The starting design was an antibody Fv modelled against a RidA family protein from Halobacteria.

Target sequence: MKPIEPAGHSPPVPISPGVTHDDLLFVSGQVPQEPDSGRILGDDVETQTEAVLENLESVLNEADASLDDVVKTQVFLADIADFDGMNEAYETIVPEPYPARSAVEVGGLVGDILVEIEAIAVVDRD

Starting design: VH: QVQLVQSGAEVKKPGASVKLSCKASGFTFTYSGISWVRQAPGQGLEWMGEIRTLSRAINYAQKFQGRVTITADTSTSTAYMELSSLRSEDTAVYYCARRPTPFDEDPDPPLRYLFPSWGQGTLVTVSS VL: DIQMTQSPSSLSASVGDKVTITCHASQGISKKLAWYQQKPGKAPKPLIYAASNLQSGVPSRFSGGGSGADYTLTISSLQPEDFATYYCQQHKYRSRTFGQGTKVEIK

Backbone model:
């Protein structure tokens, strides 16, 4: 198990931003936070989804991967009514062919955020 | 103030490569994308690609895939674009342009989708 | 990549004329469209974002509109400094695309 951490981004909670095991990279749920300050970015789900996906890309890049290598995502929404707004940002950023996906409303997200996304990618084995 | 200062004009022969630079100041470099846009004489604007400087993720226009390489050096706040296998039709002015991301603390969110700031342009001439 | 087609490719007009430029996207872009002005030898400047919102410092004679795949830029009363080339650009997707441009010339 090899932890993956983007430069200058150290989580204040007991997680690794990503973990490789064999040819799989597991990316922790990304939130719409500015990397250095932890400030939540954006008042709407479209902006927050964009920020989440930028943070997800940072973790992928540290493992020499990209969004093209992602095979599964899980989208956690504070409110299912935001599904279309999340998709609008998601489809502009995530390349085809799209990964397998679940998108669900949850009882709560840590912080006052609208969206969190975790991912699984396929990477080169080291 | 936001500035993008590009390297100087280049004259190249067909088949050569060119590497242009774009030095940024007046904003947090890692909180922006840097795009490259070219314009042949008398022609329109042609987006070539963009690097997101924090993640180093890159998107290339399909037309340039395989010939263009875009990179960035965060320690010098400089983006680079290298175009290989030059042809006479690659004669153009090459601009770099800033695209703010959501991480930029700019209070005007719609600007994240535009190019509010451009370099002065670099003329590349490809001739035999 | 989304294709952006402007009409007309060029036009001649006099100071005081009303000018309308159209931009057609190959698919709907949800009003995520910008307009840029470019004068010879200069980098483009943004005029309008999100189809209809004026950039700070842009004169009110400029306006934008449209939805879906079809958009317009209007200059209500052309001024000498407005003779330039105008480009639309979709900003819905990361792979940006520009229209081919519309040159506005002095009649």
């Amino acid at each position: 198990m090899k932890p993956i951490e983007p430069a200058g981004h150290s989580p204040p909670v007991p997680i690794s931003p990503g973990v490789t095991h064999d040819d799989l990279l597991f990316v922790s749920g990304q939130v719409p936070q500015e990397p250095d300050s932890g400030r939540i970015l954006g008042d709407d789900v479209e902006t927050q989804t964009e920020a989440v996906l930028e943070n997800l890309e940072s973790v992928l890049n540290e493992a020499d991967a990209s969004l093209d290598d992602v095979v599964k995502t899980q989208v956690f929404l504070a409110d299912i009514a935001d599904f279309d707004g999340m998709n609008e940002a998601y489809e502009t950023i995530v390349p085809e062919p799209y990964p397998a996906r679940s998108a669900v409303e949850v009882g709560g997200l840590v912080g006052d955020i609208l969206v969190e996304i975790e991912a699984i990618a396929v990477v080169d084995r080291d | 103030q936001v500035q993008l200062v590009q390297s100087g004009a280049e004259v190249k022969k067909p088949g050569a490569s060119v590497k242009l630079s774009c030095k940024a100041s007046g904003f947090t470099f890692t909180y922006s994308g840097i795009s490259w846009v070219r314009q042949a004489p008398g022609q329109g604007l042609e987006w070539m690609g963009e690097i997101r400087t924090l993640s180093r993720a890159i998107n290339y226009a399909q037309k340039f895939q395989g010939r263009v390489t875009i990179t960035a050096d965060t320690s010098t706040s400089t983006a680079y674009m290298e175009l290989s296998s030059l042809r006479s039709e690659d004669t153009a002015v090459y601009y770099c342009a800033r695209r703010p991301t959501p991480f930029d603390e700019d209070p005007d969110p719609p600007l994240r989708y535009l190019f509010p700031s451009w370099g002065q342009g670099t003329l590349v001439t490809v001739s035999s | 990549d989304i294709q952006m087609t402007q009409s007309p490719s060029s036009l001649s007009a006099s100071v005081g004329d009303k000018v309308t430029i159209t931009c057609h996207a190959s698919q709907g872009i949800s009003k995520k469209l910008a307009w840029y002005q470019q004068k010879p030898g200069k980098a483009p400047k943004p005029l309008i974002y999100a189809a209809s919102n004026l950039q700070s410092g842009v004169p009110s004679r400029f306006s934008g509109g449209g939805s879906g795949a079809d958009y317009t830029l209007t200059i209500s009363s052309l001024q000498p400094e407005d003779f330039a080339t105008y480009y639309c650009q979709q900003h819905k997707y990361r792979s940006r695309t520009f229209g081919q441009g519309t040159k506005v010339e002095i009649k």

All structures and binding outcomes here were predicted computationally, not measured. H: and L: mark the binder's heavy and light chains, each numbered sequentially; unprefixed residues are the target's.

The Fv sat across an acidic helix. From CDR-H2, H:Arg52 and H:Arg56 formed salt bridges with Glu57 and Glu62, while H:Ser55 lay against Glu57 and Ser58. In CDR-H3, H:Pro102 rested on Glu50, H:Phe103 fitted between the helix and a loop bearing Pro35 and Leu41, and H:Arg112 hydrogen-bonded to Thr47. H:Tyr31 in CDR-H1 reached the same loop. From CDR-L3, L:Lys92 paired with Glu91, and L:Arg94 with Glu54 and Glu57.

## Step 1: H:Tyr31 and H:Ser55

After H:p.Tyr31Phe and H:p.Ser55Leu, the binder showed a large loss in predicted affinity and had no reliable pose. Phenylalanine lacks the hydroxyl of the tyrosine that had hydrogen-bonded to Glu34 and Asp36, and leucine may have crowded the helix. Either could have been responsible.

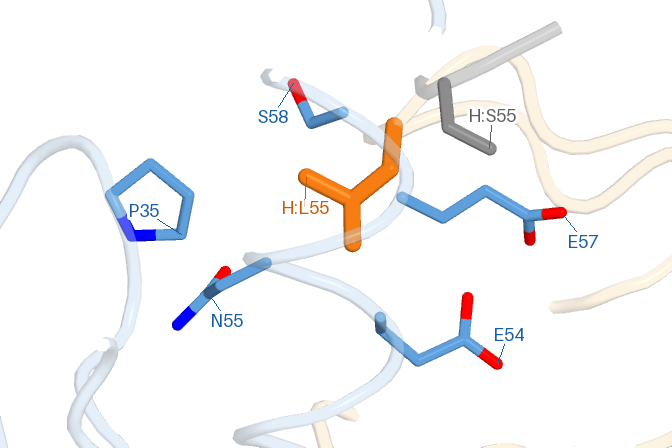
H:p.Ser55Leu near Glu57 and Ser58, with the old side chain gray, the new one orange and target residues blue. Here and below, any dashes link polar atoms that lie close in one sampled model; the discussion ignores those that don't recur across predictions.

## Step 2: H:Tyr31

Swapping H:p.Tyr31Met alone into the starting design gave a much weaker predicted binder, again without a dependable pose. Methionine offers neither a ring to lie on Glu34 nor a hydroxyl, suggesting that this acidic loop preferred a polar aromatic partner.

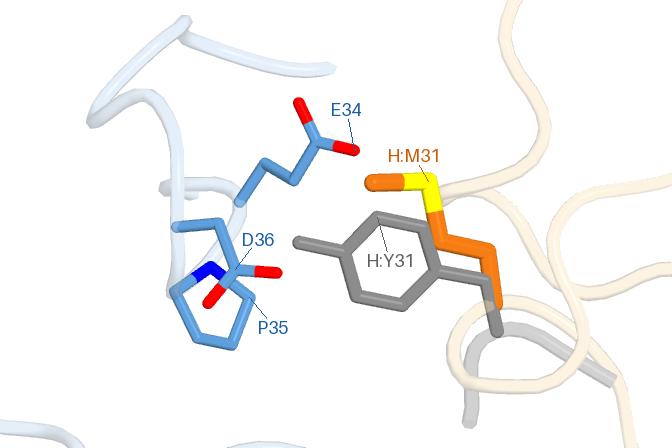
H:p.Tyr31Met beside Glu34, Pro35 and Asp36.

## Step 3: H:Pro102

The mutation modelled here was H:p.Pro102Thr, and it appeared to impair binding, leaving the pose uncertain. Proline had rested on Glu50, and its ring may also have held CDR-H3 in shape.

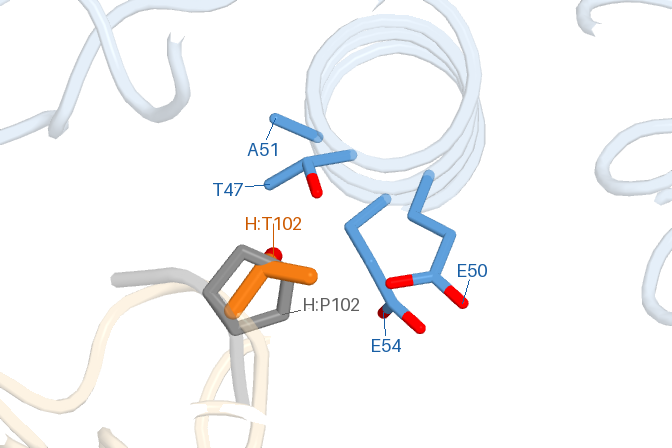
H:p.Pro102Thr near Thr47, Glu50 and Ala51.

## Step 4: H:Ala57

As for H:p.Ala57Gly, the binder was predicted to bind much better, and this became the working design. Both residues only grazed the target's Glu57, but H:Ser55 gained a hydrogen bond to that glutamate, while L:Arg94 lost its bridge to Glu54. Glycine's backbone freedom may have let CDR-H2 settle better.

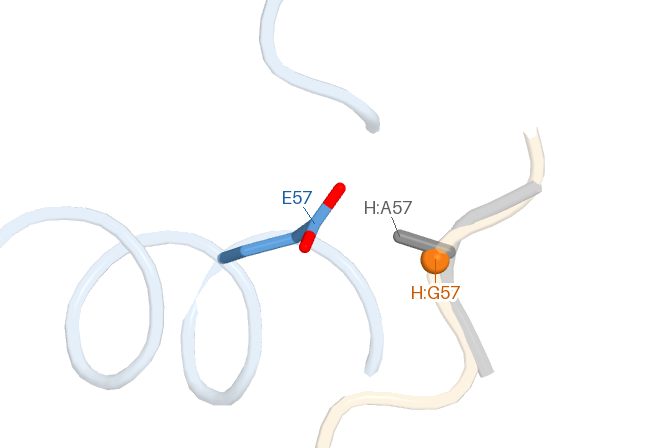
H:p.Ala57Gly beside the target's Glu57.

## Step 5: H:Ser55 and H:Thr101

With H:p.Ser55Thr and H:p.Thr101Tyr, the modelled complex was far less stable than the working design's and had no clear pose. Serine had nestled against Glu54, Glu57 and Ser58, and H:Thr101 had brushed Glu54. Added bulk at either site may have obstructed the helix.

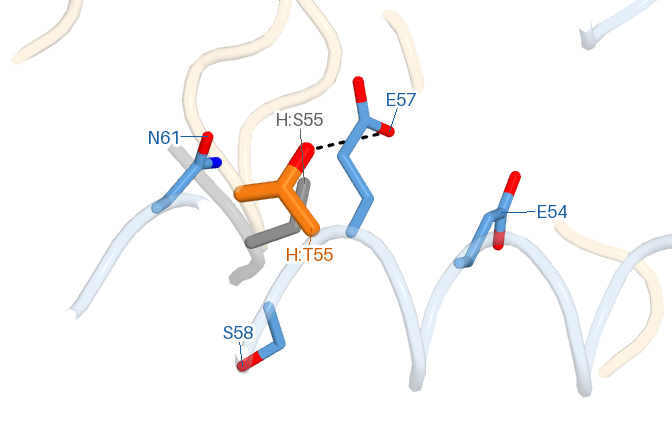
H:p.Ser55Thr among Glu54, Glu57, Ser58 and Asn61.

## Step 6: H:Ser55 and H:Arg112

After H:p.Ser55Tyr and H:p.Arg112Leu, predicted affinity fell sharply, and the binder could not be placed reliably. Leucine could supply neither arginine's hydrogen bond to Thr47 nor its salt bridge to Glu50, while tyrosine put a large ring in serine's snug site. Their effects were not separable.

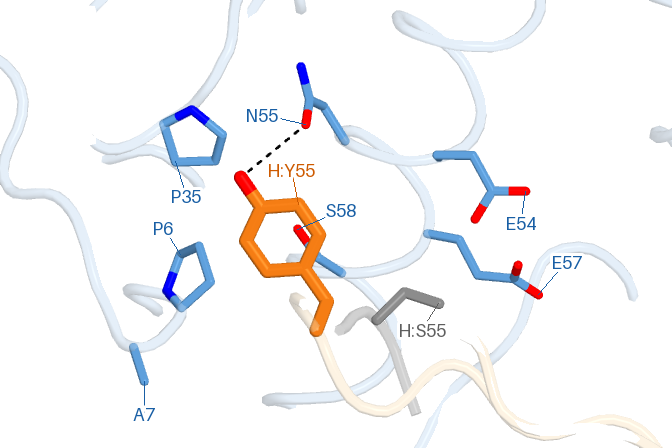
H:p.Ser55Tyr near Glu54, Glu57 and Ser58.

## Step 7: H:Thr30 and H:Thr53

Swapping in H:p.Thr30Ile and H:p.Thr53Ile gave a stronger predicted binder, and both joined the working design. Neither position, in CDR-H1 and CDR-H2 respectively, touched the target consistently before or after, so contacts did not explain the gain.

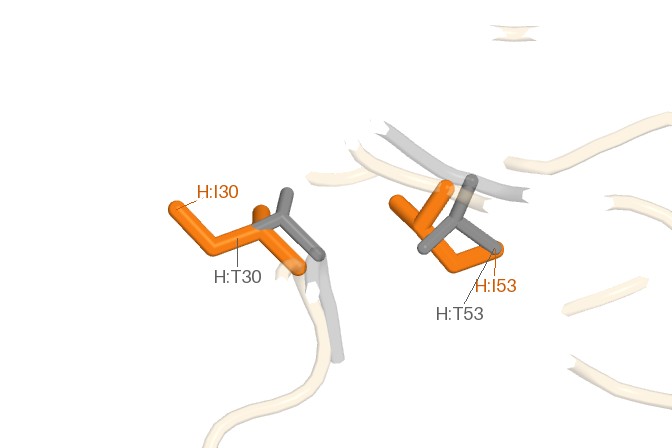
H:p.Thr30Ile and H:p.Thr53Ile, with no target residue close enough to draw.

## Step 8: L:Arg94

Modelled next was L:p.Arg94Val, which appeared to impair binding severely. Valine kept a backbone hydrogen bond to Thr92 but lost the Glu57 salt bridge and the packing on Ile93. H:Arg52 and H:Ser55 gained contact with Glu54, evidently without making up for arginine's reach and charge.

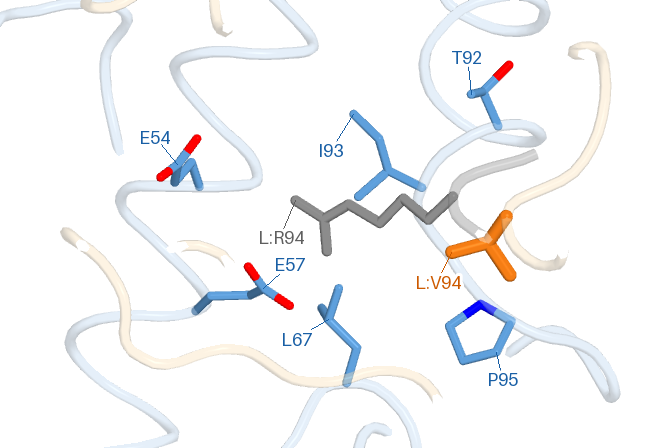
L:p.Arg94Val near Glu57, Thr92 and Ile93.

## Step 9: H:Arg52 and H:Leu54

As for H:p.Arg52Asn with H:p.Leu54Phe, predicted binding was far worse, and no trustworthy pose emerged. Short, neutral asparagine could not reproduce the salt bridge to Glu57, while phenylalanine enlarged a side chain resting on Pro35. This step alone could not apportion the loss.

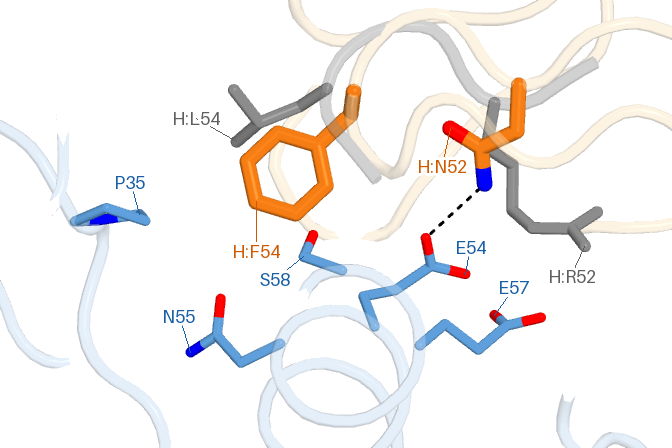
H:p.Leu54Phe and H:p.Arg52Asn near Pro35, Glu54 and Glu57.

## Step 10: H:Thr101 and L:Arg94

Once the binder acquired H:p.Thr101Glu and L:p.Arg94Lys, the computed complex was much less stable and its pose unresolved. Glutamate brought like charge to a position touching Glu54. Lysine kept the positive charge but lacked arginine's broad guanidinium group for engaging Glu57. Either might have hurt.

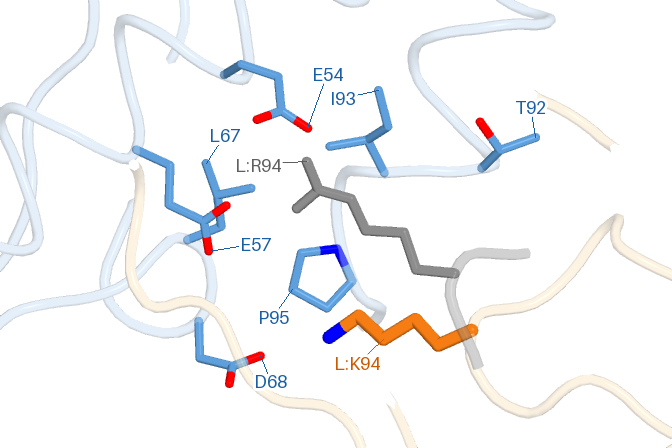
L:p.Arg94Lys near Glu54, Glu57 and Ile93.

## Step 11: H:Pro102 and H:Phe103

After H:p.Pro102Leu and H:p.Phe103Trp, the binder lost predicted affinity. Leucine left Thr47 but reached Leu41, Ala51 and Glu54. Tryptophan added packing on Gln33 and Ala51 and a hydrogen bond to Glu54, but dropped a backbone bond to Arg39.

Elsewhere, H:Tyr31 stopped packing on Glu34, H:Arg112 stopped packing on Thr47, and L:Lys92 lost a backbone bond to Thr92. The bulkier loop may have pushed these neighbours out of place.

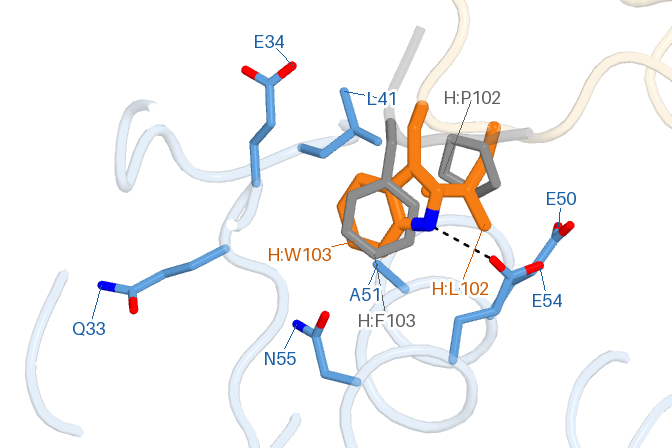
H:p.Phe103Trp and H:p.Pro102Leu near Gln33, Leu41, Glu50 and Glu54.

## Step 12: H:Gly57 and H:Arg112

Swapping in H:p.Gly57Phe and H:p.Arg112Ser left a far weaker predicted binder with no settled pose. Glycine had only skimmed Glu57 and Asn61, and a ring there may have strained CDR-H2. Serine's inability to form the Glu50 salt bridge was an equally plausible cause.

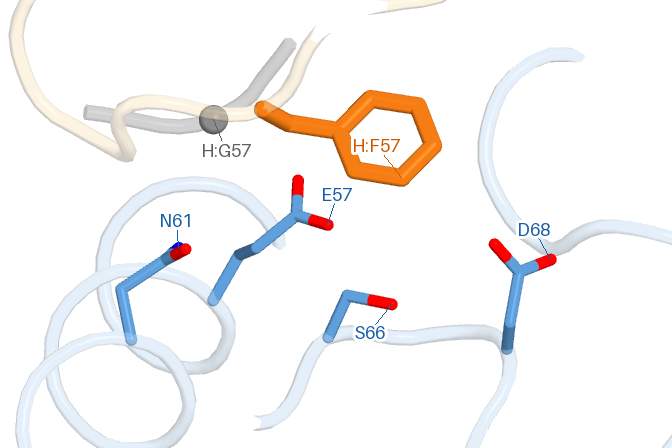
H:p.Gly57Phe near Glu57 and Asn61.

## Step 13: H:Tyr31 and H:Arg52

The pair modelled here, H:p.Tyr31Trp and H:p.Arg52Tyr, appeared to weaken binding greatly and gave no credible pose. Tryptophan changed the size and donor geometry of the ring facing Glu34, and tyrosine removed a positive partner for Glu57. Both may have contributed.

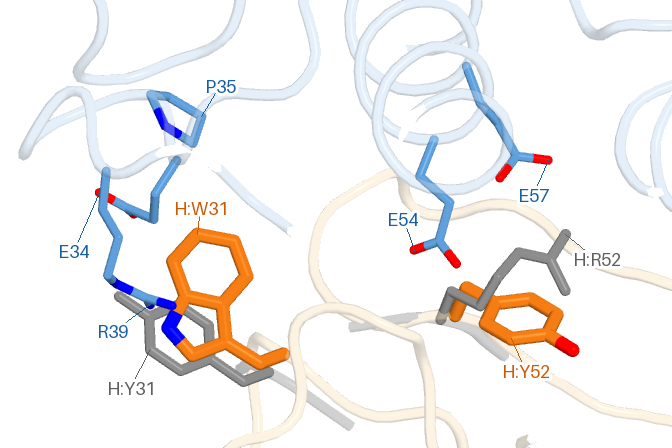
H:p.Arg52Tyr and H:p.Tyr31Trp near Glu34 and Glu57, with the variant laid onto the earlier design's pose.

## Step 14: H:Arg56 and H:Glu105

As for H:p.Arg56Lys with H:p.Glu105Ser, predicted binding was about as before, and neither was kept. Lysine merely lay against Asn61, giving up arginine's hydrogen bond to that residue's backbone and the Glu62 salt bridge. In CDR-H3, serine lost glutamate's contact with Arg39. These contacts seemed dispensable, unless the two mutations offset each other.

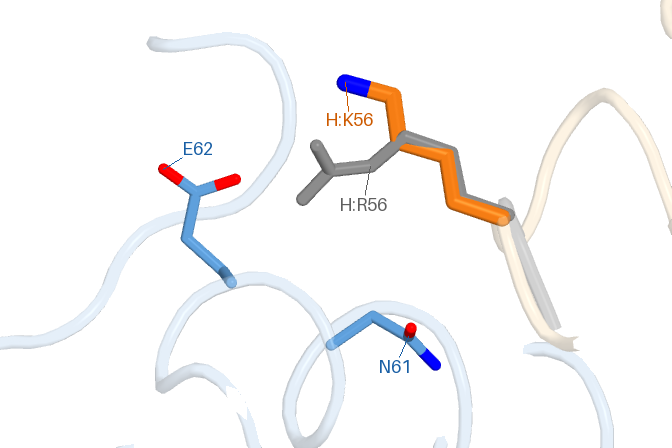
H:p.Arg56Lys beside Asn61 and Glu62.

## Step 15: H:Ser55 and H:Arg56

With H:p.Ser55Leu and H:p.Arg56Ser, the complex was predicted to be far less stable, and its pose was doubtful. Leucine's side chain could not hydrogen-bond to Glu57, and position 56 lost its charge near Glu62. Every enlargement of H:Ser55 had accompanied a large loss, though none was tested alone.

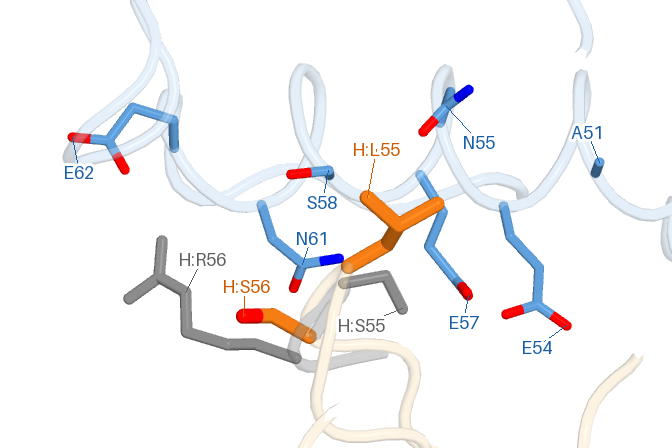
H:p.Ser55Leu and H:p.Arg56Ser near Glu57, Ser58 and Glu62, with the variant laid onto the earlier design's pose.

## Step 16: H:Arg52 and L:Lys32

After H:p.Arg52Gln and L:p.Lys32Ser, computed affinity dropped steeply, with no convincing pose. Both removed positive charge facing acidic residues. The CDR-L1 lysine had only brushed Glu88, so losing arginine's bridge to Glu57 seemed the likelier, though unproven, cause.

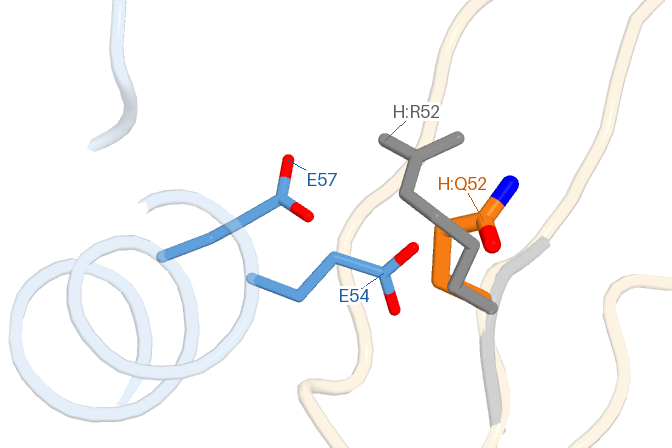
H:p.Arg52Gln near Glu54 and Glu57, with the variant laid onto the earlier design's pose.

## Step 17: H:Gly33 and H:Leu54

Swapping in H:p.Gly33Ala and H:p.Leu54Phe gave a stronger predicted binder, and both were kept. Position 33 in CDR-H1 made no steady target contact either way. Phenylalanine retained Pro35 and also reached Ser58, while H:Phe103 lost touch with Pro35.

The ring may have spanned loop and helix better, though alanine could have helped indirectly. Its acceptance here pointed to H:p.Arg52Asn as the likelier problem in step 9.

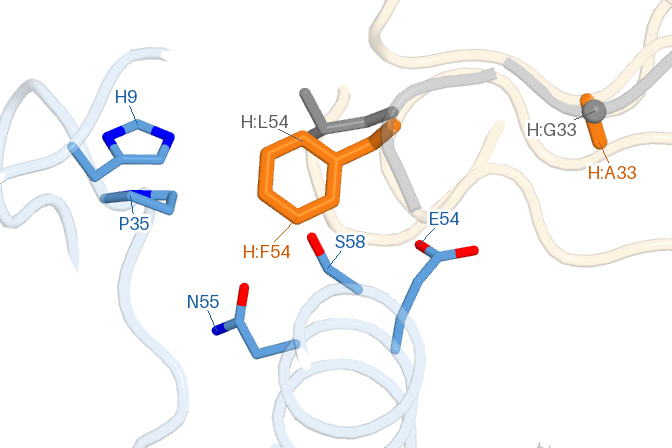
H:p.Leu54Phe and H:p.Gly33Ala, shown with Pro35, Asn55 and Ser58.

## The resulting design

The best design overall carried H:p.Thr30Ile, H:p.Gly33Ala, H:p.Thr53Ile, H:p.Leu54Phe and H:p.Ala57Gly. It was predicted to bind far better than the start, through a confidently modelled interface.

Final design: VH: QVQLVQSGAEVKKPGASVKLSCKASGFTFIYSAISWVRQAPGQGLEWMGEIRIFSRGINYAQKFQGRVTITADTSTSTAYMELSSLRSEDTAVYYCARRPTPFDEDPDPPLRYLFPSWGQGTLVTVSS VL: DIQMTQSPSSLSASVGDKVTITCHASQGISKKLAWYQQKPGKAPKPLIYAASNLQSGVPSRFSGGGSGADYTLTISSLQPEDFATYYCQQHKYRSRTFGQGTKVEIK

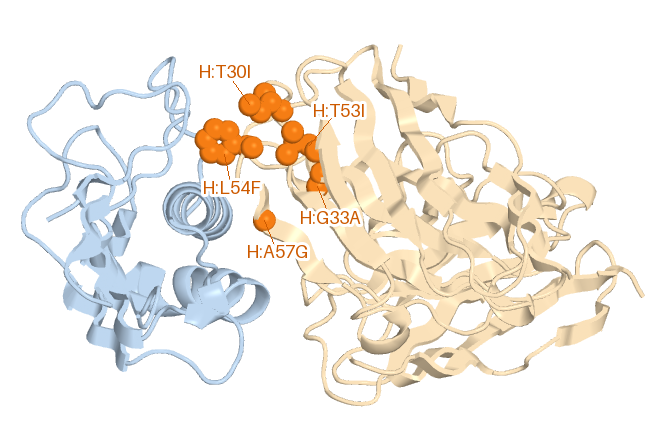
The whole final complex, with the target pale blue, the binder pale orange and side chains differing from the start as orange spheres.

## What the target wanted

The predictions favored positive charge against the acidic surface: H:Arg52 and L:Arg94 at Glu57, H:Arg112 at Glu50 and Thr47, and L:Lys92 at Glu91. Of these, only L:Arg94 was tested alone, and L:Lys92 was never varied. H:Arg56 at Glu62 seemed more negotiable.

They also favored a hydrogen-bonding tyrosine at H:31 for Glu34, phenylalanines at H:54 and H:103 between loop and helix, and proline at H:102. Small residues suited the helix face, with serine at H:55, threonine at H:101 and glycine at H:57. Slightly more hydrophobic residues at the non-contacting positions H:30, H:33 and H:53 accompanied gains.

The changes to avoid, by these predictions, were neutralizing the arginines at Glu57 and Glu50, replacing H:Tyr31, placing an acid beside Glu54, and adding bulk at H:55, H:57 or H:101 to H:103.